# Designing a nanobody against CheX

How can one binding loop satisfy a strand, a greasy patch and a row of charges at once? This site on chemotaxis protein CheX from Breoghania offers backbone groups that need hydrogen-bond partners, nonpolar side chains that can be shielded from water, and an acidic helix with an arginine nearby.

Target sequence: MLIINLPEHLDIEAASDLKATLTAEDGGDRAVCVNAQQVSRVGTACIQVLLSAGRSLSTEGRTFTINAPSPAFLAACADLGLVEELQRWSTD

Starting nanobody: EVQLVESGGGLVEAGGSLRLSCVASGLIFSRRDMAWFRQVPGQEREFVSHISSNGGSTYYADSVKGRFTISRDNAKNAMYLQMNELKPDDTAVYYCAALHFSVNDIEEEKYYKFWGQGTQVTVSS

The predicted pose of the binder on its target:
Amino acid sequence: MLIINLPEHLDIEAASDLKATLTAEDGGDRAVCVNAQQVSRVGTACIQVLLSAGRSLSTEGRTFTINAPSPAFLAACADLGLVEELQRWSTD
Amino acid sequence: EVQLVESGGGLVEAGGSLRLSCVASGLIFSRRDMAWFRQVPGQEREFVSHISSNGGSTYYADSVKGRFTISRDNAKNAMYLQMNELKPDDTAVYYCAALHFSVNDIEEEKYYKFWGQGTQVTVSS
């Protein structure tokens, strides 16, 4: 299982790095778990990267989980109208 | 433009010591986990050591554990590898690398976004 630890601040640079890390898993066979407990600020770009990854992994039949999303992470998803998509991959 | 520049390589007799340096520019160094890899021509890159972004966690390949020490100085945007008790098998080009994002698979070269050009270390018997 690949574990990705999100930092406190998810800006545009973090979105680029997150996309690169998830793209390195393309064609693999491992589950991906994203730990979001430390997030205090998250931009739209990072959320879009996570959504794209979740859809891609689902297409490959692989597990994608967002673990322990912080209140700030949940609020940002809610502001974007993405609560149902988040619930699909959330364990909490 | 991100650049990682290694230095400190050279020729040394077996049992000797070298200290490698990697100076980074064009990135927020204090936010990046860093690593050393090495490569013998014709072989795949081999993981050597990893250090967390704040320097609080270090990890070593079994082949170098106890002989090599990784460190960093975030104020100088620099990472170091102190190599003691060098063996001919340590002969390689040594690369510094910066991780894409914090992951548990720190030994896999595919998770490293930025790489230096390498510095040659040659250990004579």

All structures and binding outcomes here come from computer prediction, and none has been measured in the laboratory. Numbering is sequential along each chain rather than by an antibody scheme.

The nanobody meets the target mainly through CDR3, with help from R32 in CDR1. Each step makes one or more substitutions in the baseline, the best design so far.

## Y111→N

Can a small amide replace this CDR3 tyrosine?

Result: Predicted affinity is lower. Binder Y111 rests against target L2 and A24 and hydrogen-bonds to E25 and R30. With asparagine, no reliable binding arrangement emerges. An amide can form hydrogen bonds, but probably lacks the reach and broad surface of the ring. Tyrosine stays.

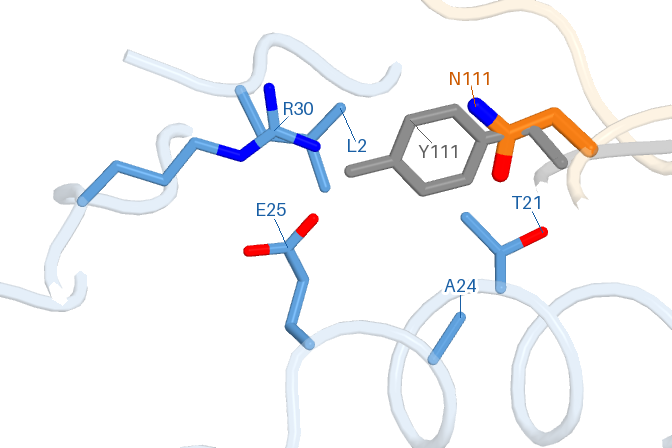
Y111→N near target L2, E25 and R30, with the old side chain gray, the new one orange and target residues blue. Only one of the repeated predictions is pictured each time, with dashes for its possible hydrogen bonds; the discussion ignores those that don't recur across predictions.

## V103→Y

What does a larger side chain do at CDR3 position 103?

Result: The variant is inferior by the score. Valine touches target L2, whereas tyrosine lies against I4 and T21 and hydrogen-bonds to T21. Other contacts shift too, and binder R32 loses its salt bridges to target E13 and D17. The ring seems to be accommodated at the expense of those charge pairs, so valine remains.

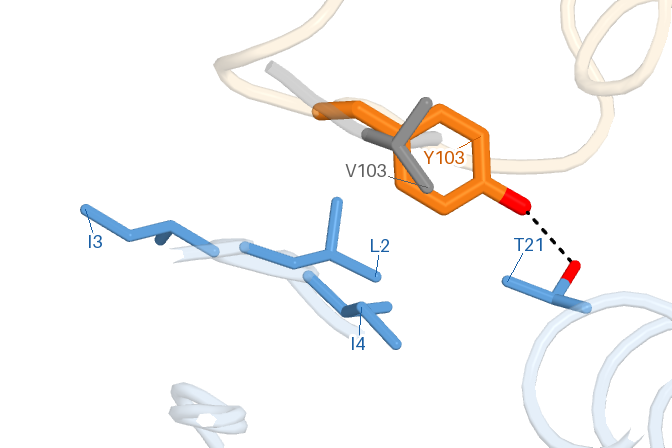
V103→Y with target L2, I3, I4 and T21.

## H100→R

How does arginine fare where CDR3 faces the acidic helix?

Result: Predicted affinity is higher. Histidine contacts target A20, while arginine lies against both A20 and D17. Binder K110 also gains a salt bridge to target E25, although contacts with T21 and A24 are lost elsewhere. Arginine forms no salt bridge itself, so wider coverage of the helix may be the benefit. R100 joins the baseline.

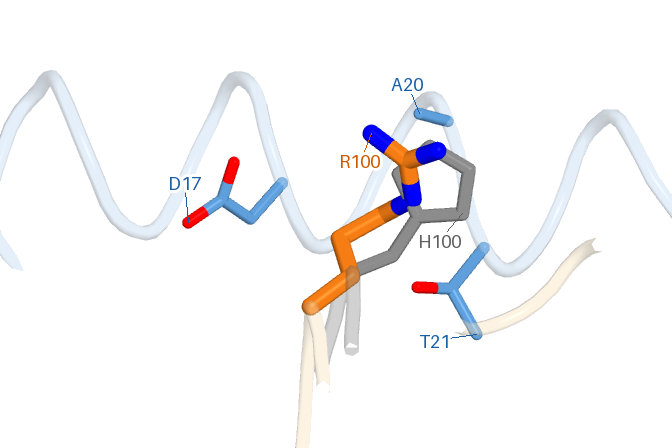
H100→R with target D17, A20 and T21.

## S102→N / N104→T / K113→R

Does CDR3 tolerate these modest chemical changes together?

Result: Predicted affinity is far lower. In the baseline, binder S102 and N104 pair their backbones with target N5 and I3, and K113 forms salt bridges to E13 and D17. The variant has no dependable placement on the target. Disturbed strand pairing is plausible, but no single substitution can be blamed. None is kept.

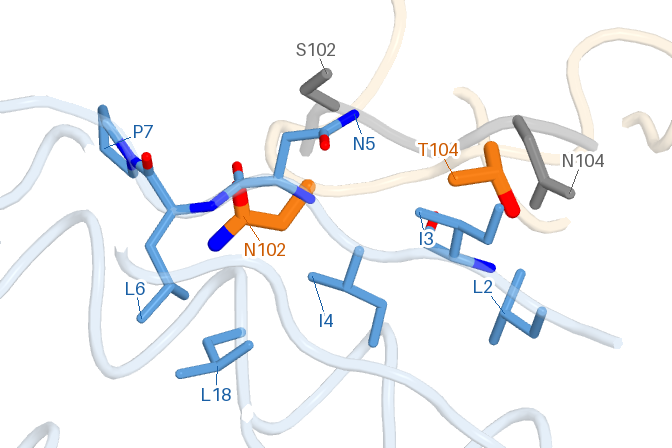
S102→N and N104→T, overlaid on the baseline pose, beside target residues including I3 and N5.

## F101→I

What happens when a branched chain replaces the ring in the nonpolar patch?

Result: This design is superior by the score. Binder F101 touches target I4, L6, P7, A14, D17 and L18. Isoleucine keeps I4, P7 and L18, adds T21, and gives up the rest, while binder V103 now reaches target I4. The smaller side chain may let the loop settle more closely, suggesting that fit matters more than the number of neighbors. I101 is carried forward.

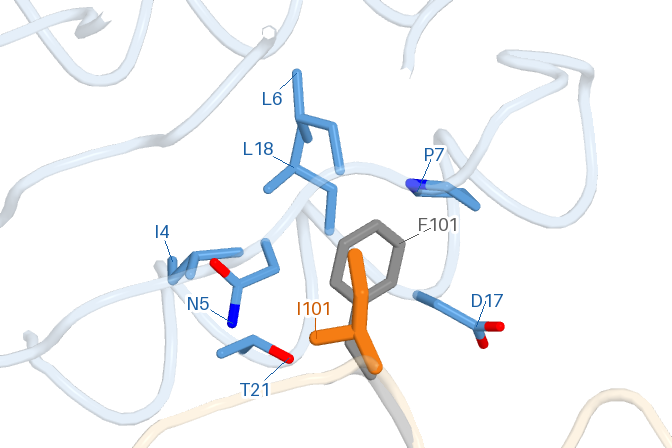
F101→I among target residues including I4, P7, L18 and T21.

## R100→K / D105→N / Y111→E

What follows from rearranging the charges of CDR3?

Result: Predicted affinity falls sharply, and the complex has no well-defined structure. The substitutions shorten the binder residue lying on target D17 and A20, remove the charge paired with R30, and replace the ring on L2 and T21 with an acid near E25. Each could hurt, and their effects cannot be separated. The baseline stands.

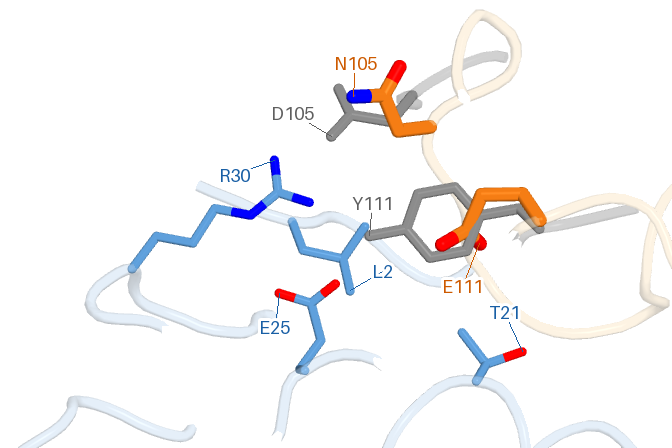
D105→N and Y111→E, overlaid on the baseline pose, with target L2, T21, E25 and R30.

## R32→Y

Can an aromatic residue take over from the CDR1 arginine?

Result: By the score, it is inferior. Arginine forms salt bridges to target E13 and D17, but tyrosine only grazes D17. Binder R100 trades target A20 for H9, D11 and A14, and binder I101 loses target I4 and T21. The positive charge probably helps hold the interface in position, and R32 is retained.

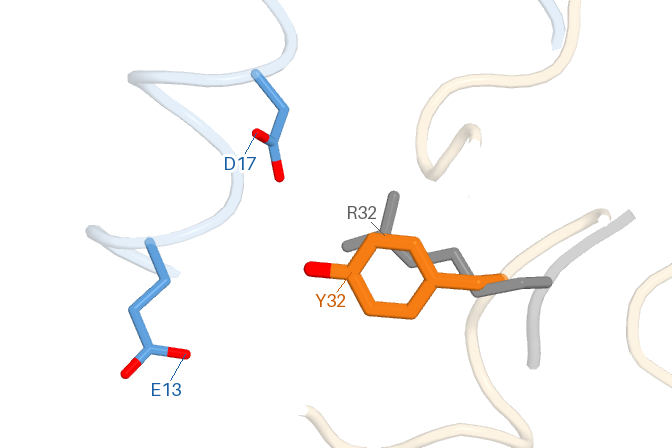
R32→Y with target E13 and D17.

## N104→Q

What does one extra methylene do beside the target's first strand?

Result: Predicted affinity is lower. Binder N104 hydrogen-bonds to the backbone of target M1 and I3 and touches L2 and I3. Glutamine keeps the backbone pairing and packing with I3, but loses the other bonds, and neither it nor binder V103 touches target L2. The same amide on a longer arm appears to be out of position. Asparagine stays.

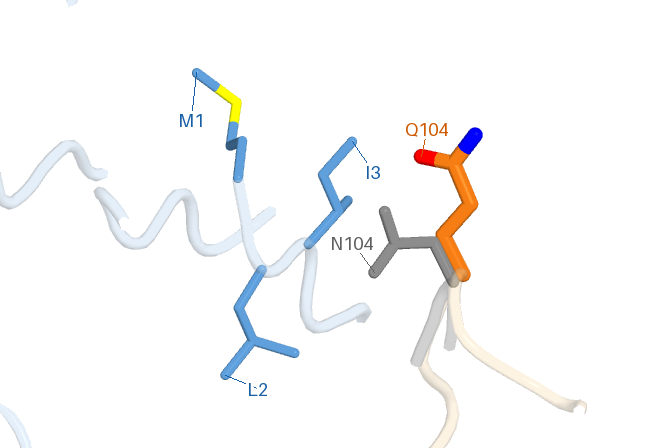
N104→Q with target M1, L2 and I3.

## N104→Y

How does a ring with a hydroxyl behave at this position?

Result: The variant is far inferior by the score. Tyrosine preserves backbone pairing and packing with target I3, but loses the contact with L2 and asparagine's additional bonds to M1 and I3. Its hydroxyl is probably too far out to replace the amide. It is not adopted.

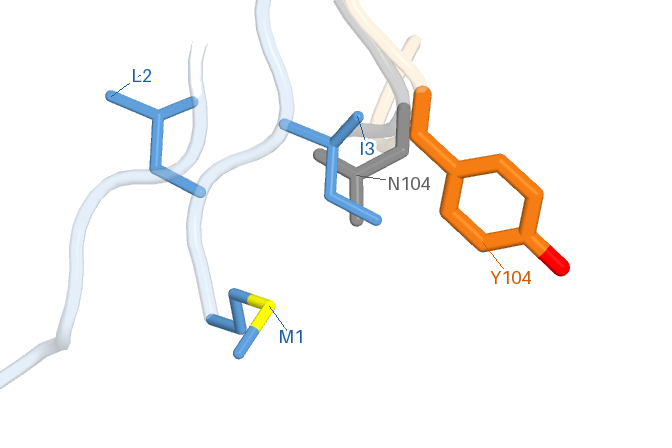
N104→Y with target M1, L2 and I3.

## R32→E

What if the CDR1 charge is reversed?

Result: Predicted affinity drops. Both salt bridges to target E13 and D17 disappear, and glutamate makes no lasting contact. Since neutral tyrosine also does worse, the missing positive charge is the simplest shared explanation. The baseline keeps arginine.

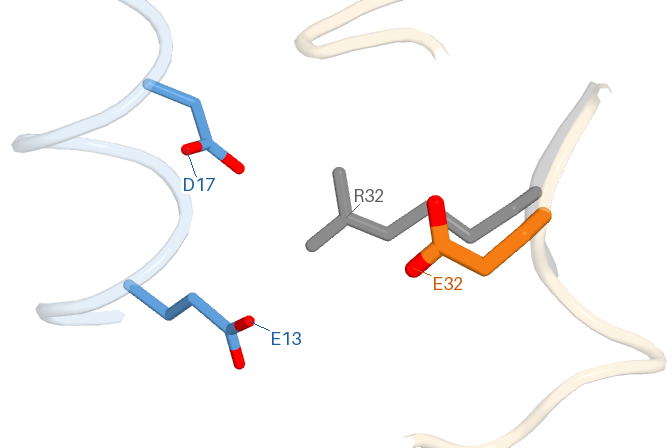
R32→E with target E13 and D17.

## I28→T

Does a more polar residue elsewhere in CDR1 matter?

Result: Predicted affinity is essentially unchanged. Neither isoleucine nor threonine at binder position 28 has a persistent contact with the target, which fits the lack of effect. The baseline keeps I28.

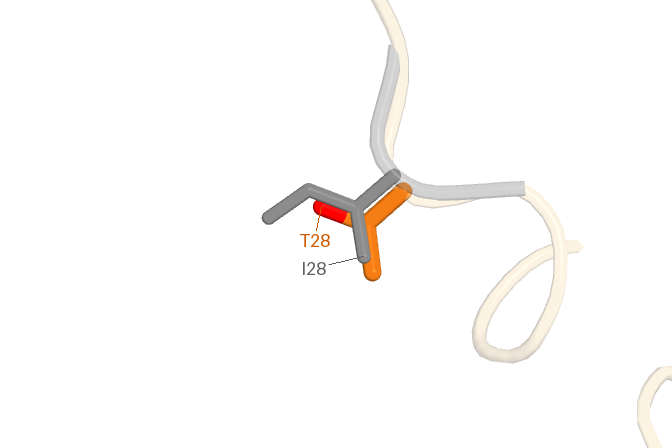
I28→T, with no target residue close enough to be drawn.

## N104→H

Can histidine stand in for the CDR3 asparagine?

Result: The design is inferior by the score. Histidine reproduces asparagine's bonds to the backbone of target M1 and I3 and its packing against L2 and I3. The contacts therefore do not explain the loss, though the bulkier ring may fit less comfortably. N104 remains.

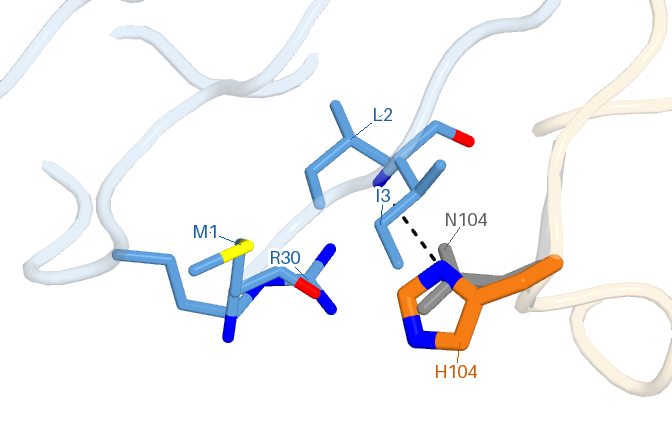
N104→H with target M1, L2, I3 and R30.

## N104→F

What does a purely nonpolar ring do here?

Result: Predicted affinity is much lower. Phenylalanine keeps backbone pairing and packing with target I3, but its side chain cannot donate a hydrogen bond. The bond to M1 and the extra bond to I3 go, as do the contacts of binder positions 103 and 104 with target L2. Added hydrophobic bulk apparently cannot compensate, and the substitution is dropped.

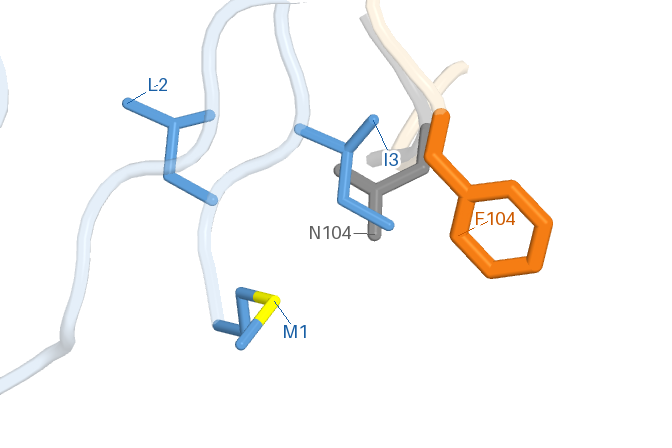
N104→F with target M1, L2 and I3.

## S102→H

Is there room for histidine at the other strand-pairing position in CDR3?

Result: The two designs are about level by the score. Like serine, histidine pairs its backbone with target N5, makes a further hydrogen bond to it and rests against it. This position seems able to take a larger polar residue. With no clear gain, serine stays.

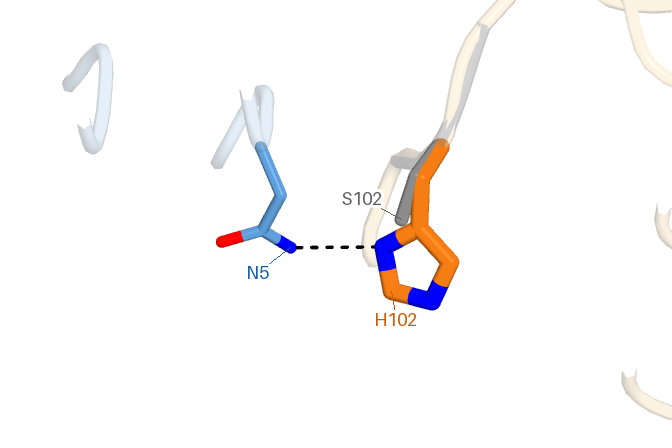
S102→H with target N5.

## S102→L / N104→G / Y111→L

How does CDR3 fare with leucine and glycine in place of these polar groups?

Result: Predicted affinity is far lower, and no trustworthy complex emerges. The new binder side chains cannot supply hydrogen bonds to target N5, M1, I3, E25 or R30. Glycine may also loosen the loop, and position 111 loses its ring. The damage cannot be assigned to one substitution, and all are discarded.

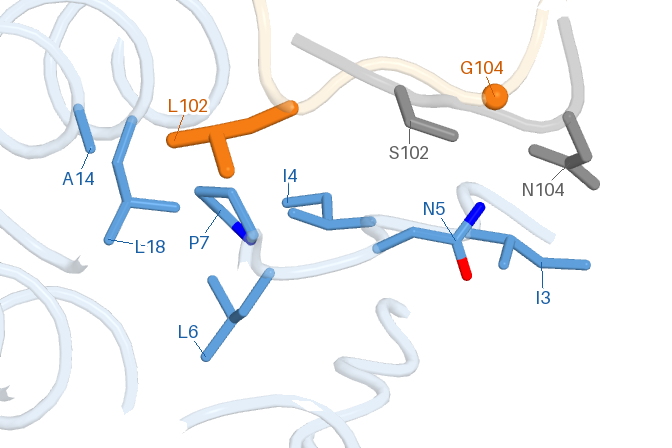
S102→L and N104→G near target residues including I3, I4 and N5.

## N104→K

Can a flexible, charged donor serve at position 104?

Result: Lysine is greatly inferior by the score. Backbone pairing and packing with target I3 survive, but the other hydrogen bonds vanish, and binder positions 103 and 104 both lose target L2. Every single replacement tried here is larger than asparagine and does worse, suggesting a need for a compact donor. The baseline is unchanged.

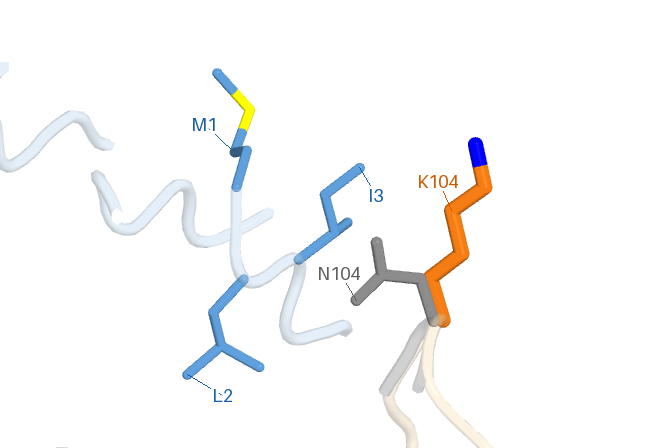
N104→K with target M1, L2 and I3.

## I28→T / R100→Y / Y111→F

What comes of combining the CDR1 threonine with new aromatic residues in CDR3?

Result: Predicted affinity rises. Binder T28 still makes no lasting contact, and Y100 covers target D17 and A20 as arginine does. Binder F111 gives up the hydrogen bonds to target E25 and R30, keeps L2 and T21, and adds A24. Binder K110 also gains packing and a backbone hydrogen bond at target A24.

Since I28→T alone is neutral, the CDR3 changes are the likelier cause, though neither is isolated. The outcome suggests that position 100 needs no charge and position 111 no hydroxyl. All three are carried forward.

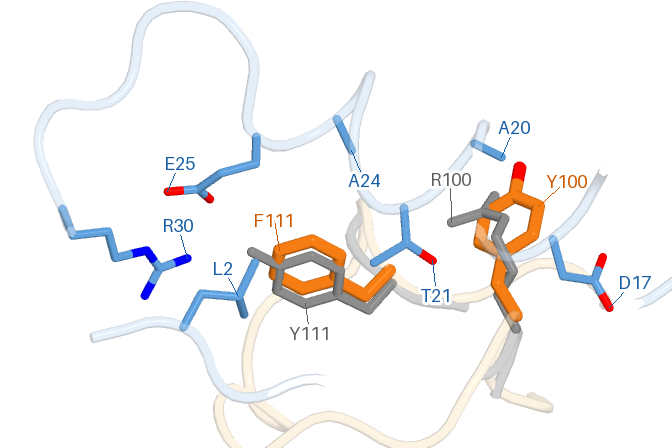
R100→Y and Y111→F with target residues including L2, D17, A20 and A24.

## The resulting design

The best design carries I28→T / H100→Y / F101→I / Y111→F relative to the start. Its predicted affinity is far higher, and its interface is modelled with confidence.

Final nanobody: EVQLVESGGGLVEAGGSLRLSCVASGLTFSRRDMAWFRQVPGQEREFVSHISSNGGSTYYADSVKGRFTISRDNAKNAMYLQMNELKPDDTAVYYCAALYISVNDIEEEKFYKFWGQGTQVTVSS

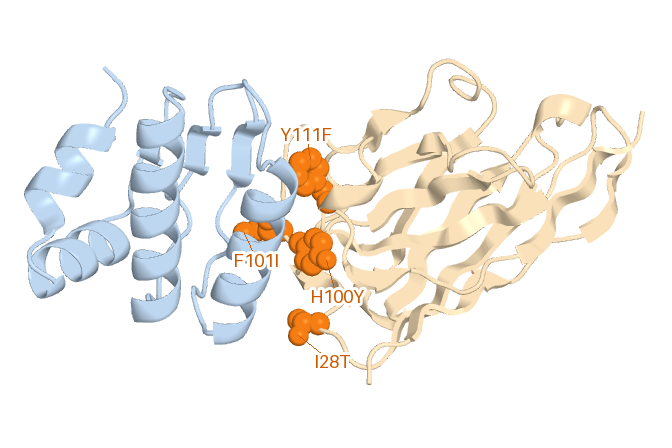
The whole final complex, with the target pale blue, the binder pale orange and side chains that differ from the start as orange spheres.

## What does this target want from a binder?

The predictions favor a CDR3 that pairs with the target's first strand through binder positions 102 and 104. Serine or histidine serves at 102, while 104 prefers asparagine, which also bonds to the backbone of target M1 and I3.

For packing, they favor isoleucine at binder 101 against target I4, P7, L18 and T21, and valine at 103 against L2 and I4. Position 100 suits a large side chain across target D17 and A20, and 111 an aromatic ring over L2, T21 and A24.

Among the charges, binder R32 is favored opposite target E13 and D17. Binder D105, K110 and K113 pair with target R30, E25 and D17 respectively, though none is tested alone.

The predictions argue against enlarging binder position 104, placing tyrosine at 103, shrinking 111 to a small polar residue, or removing the positive charge at 32.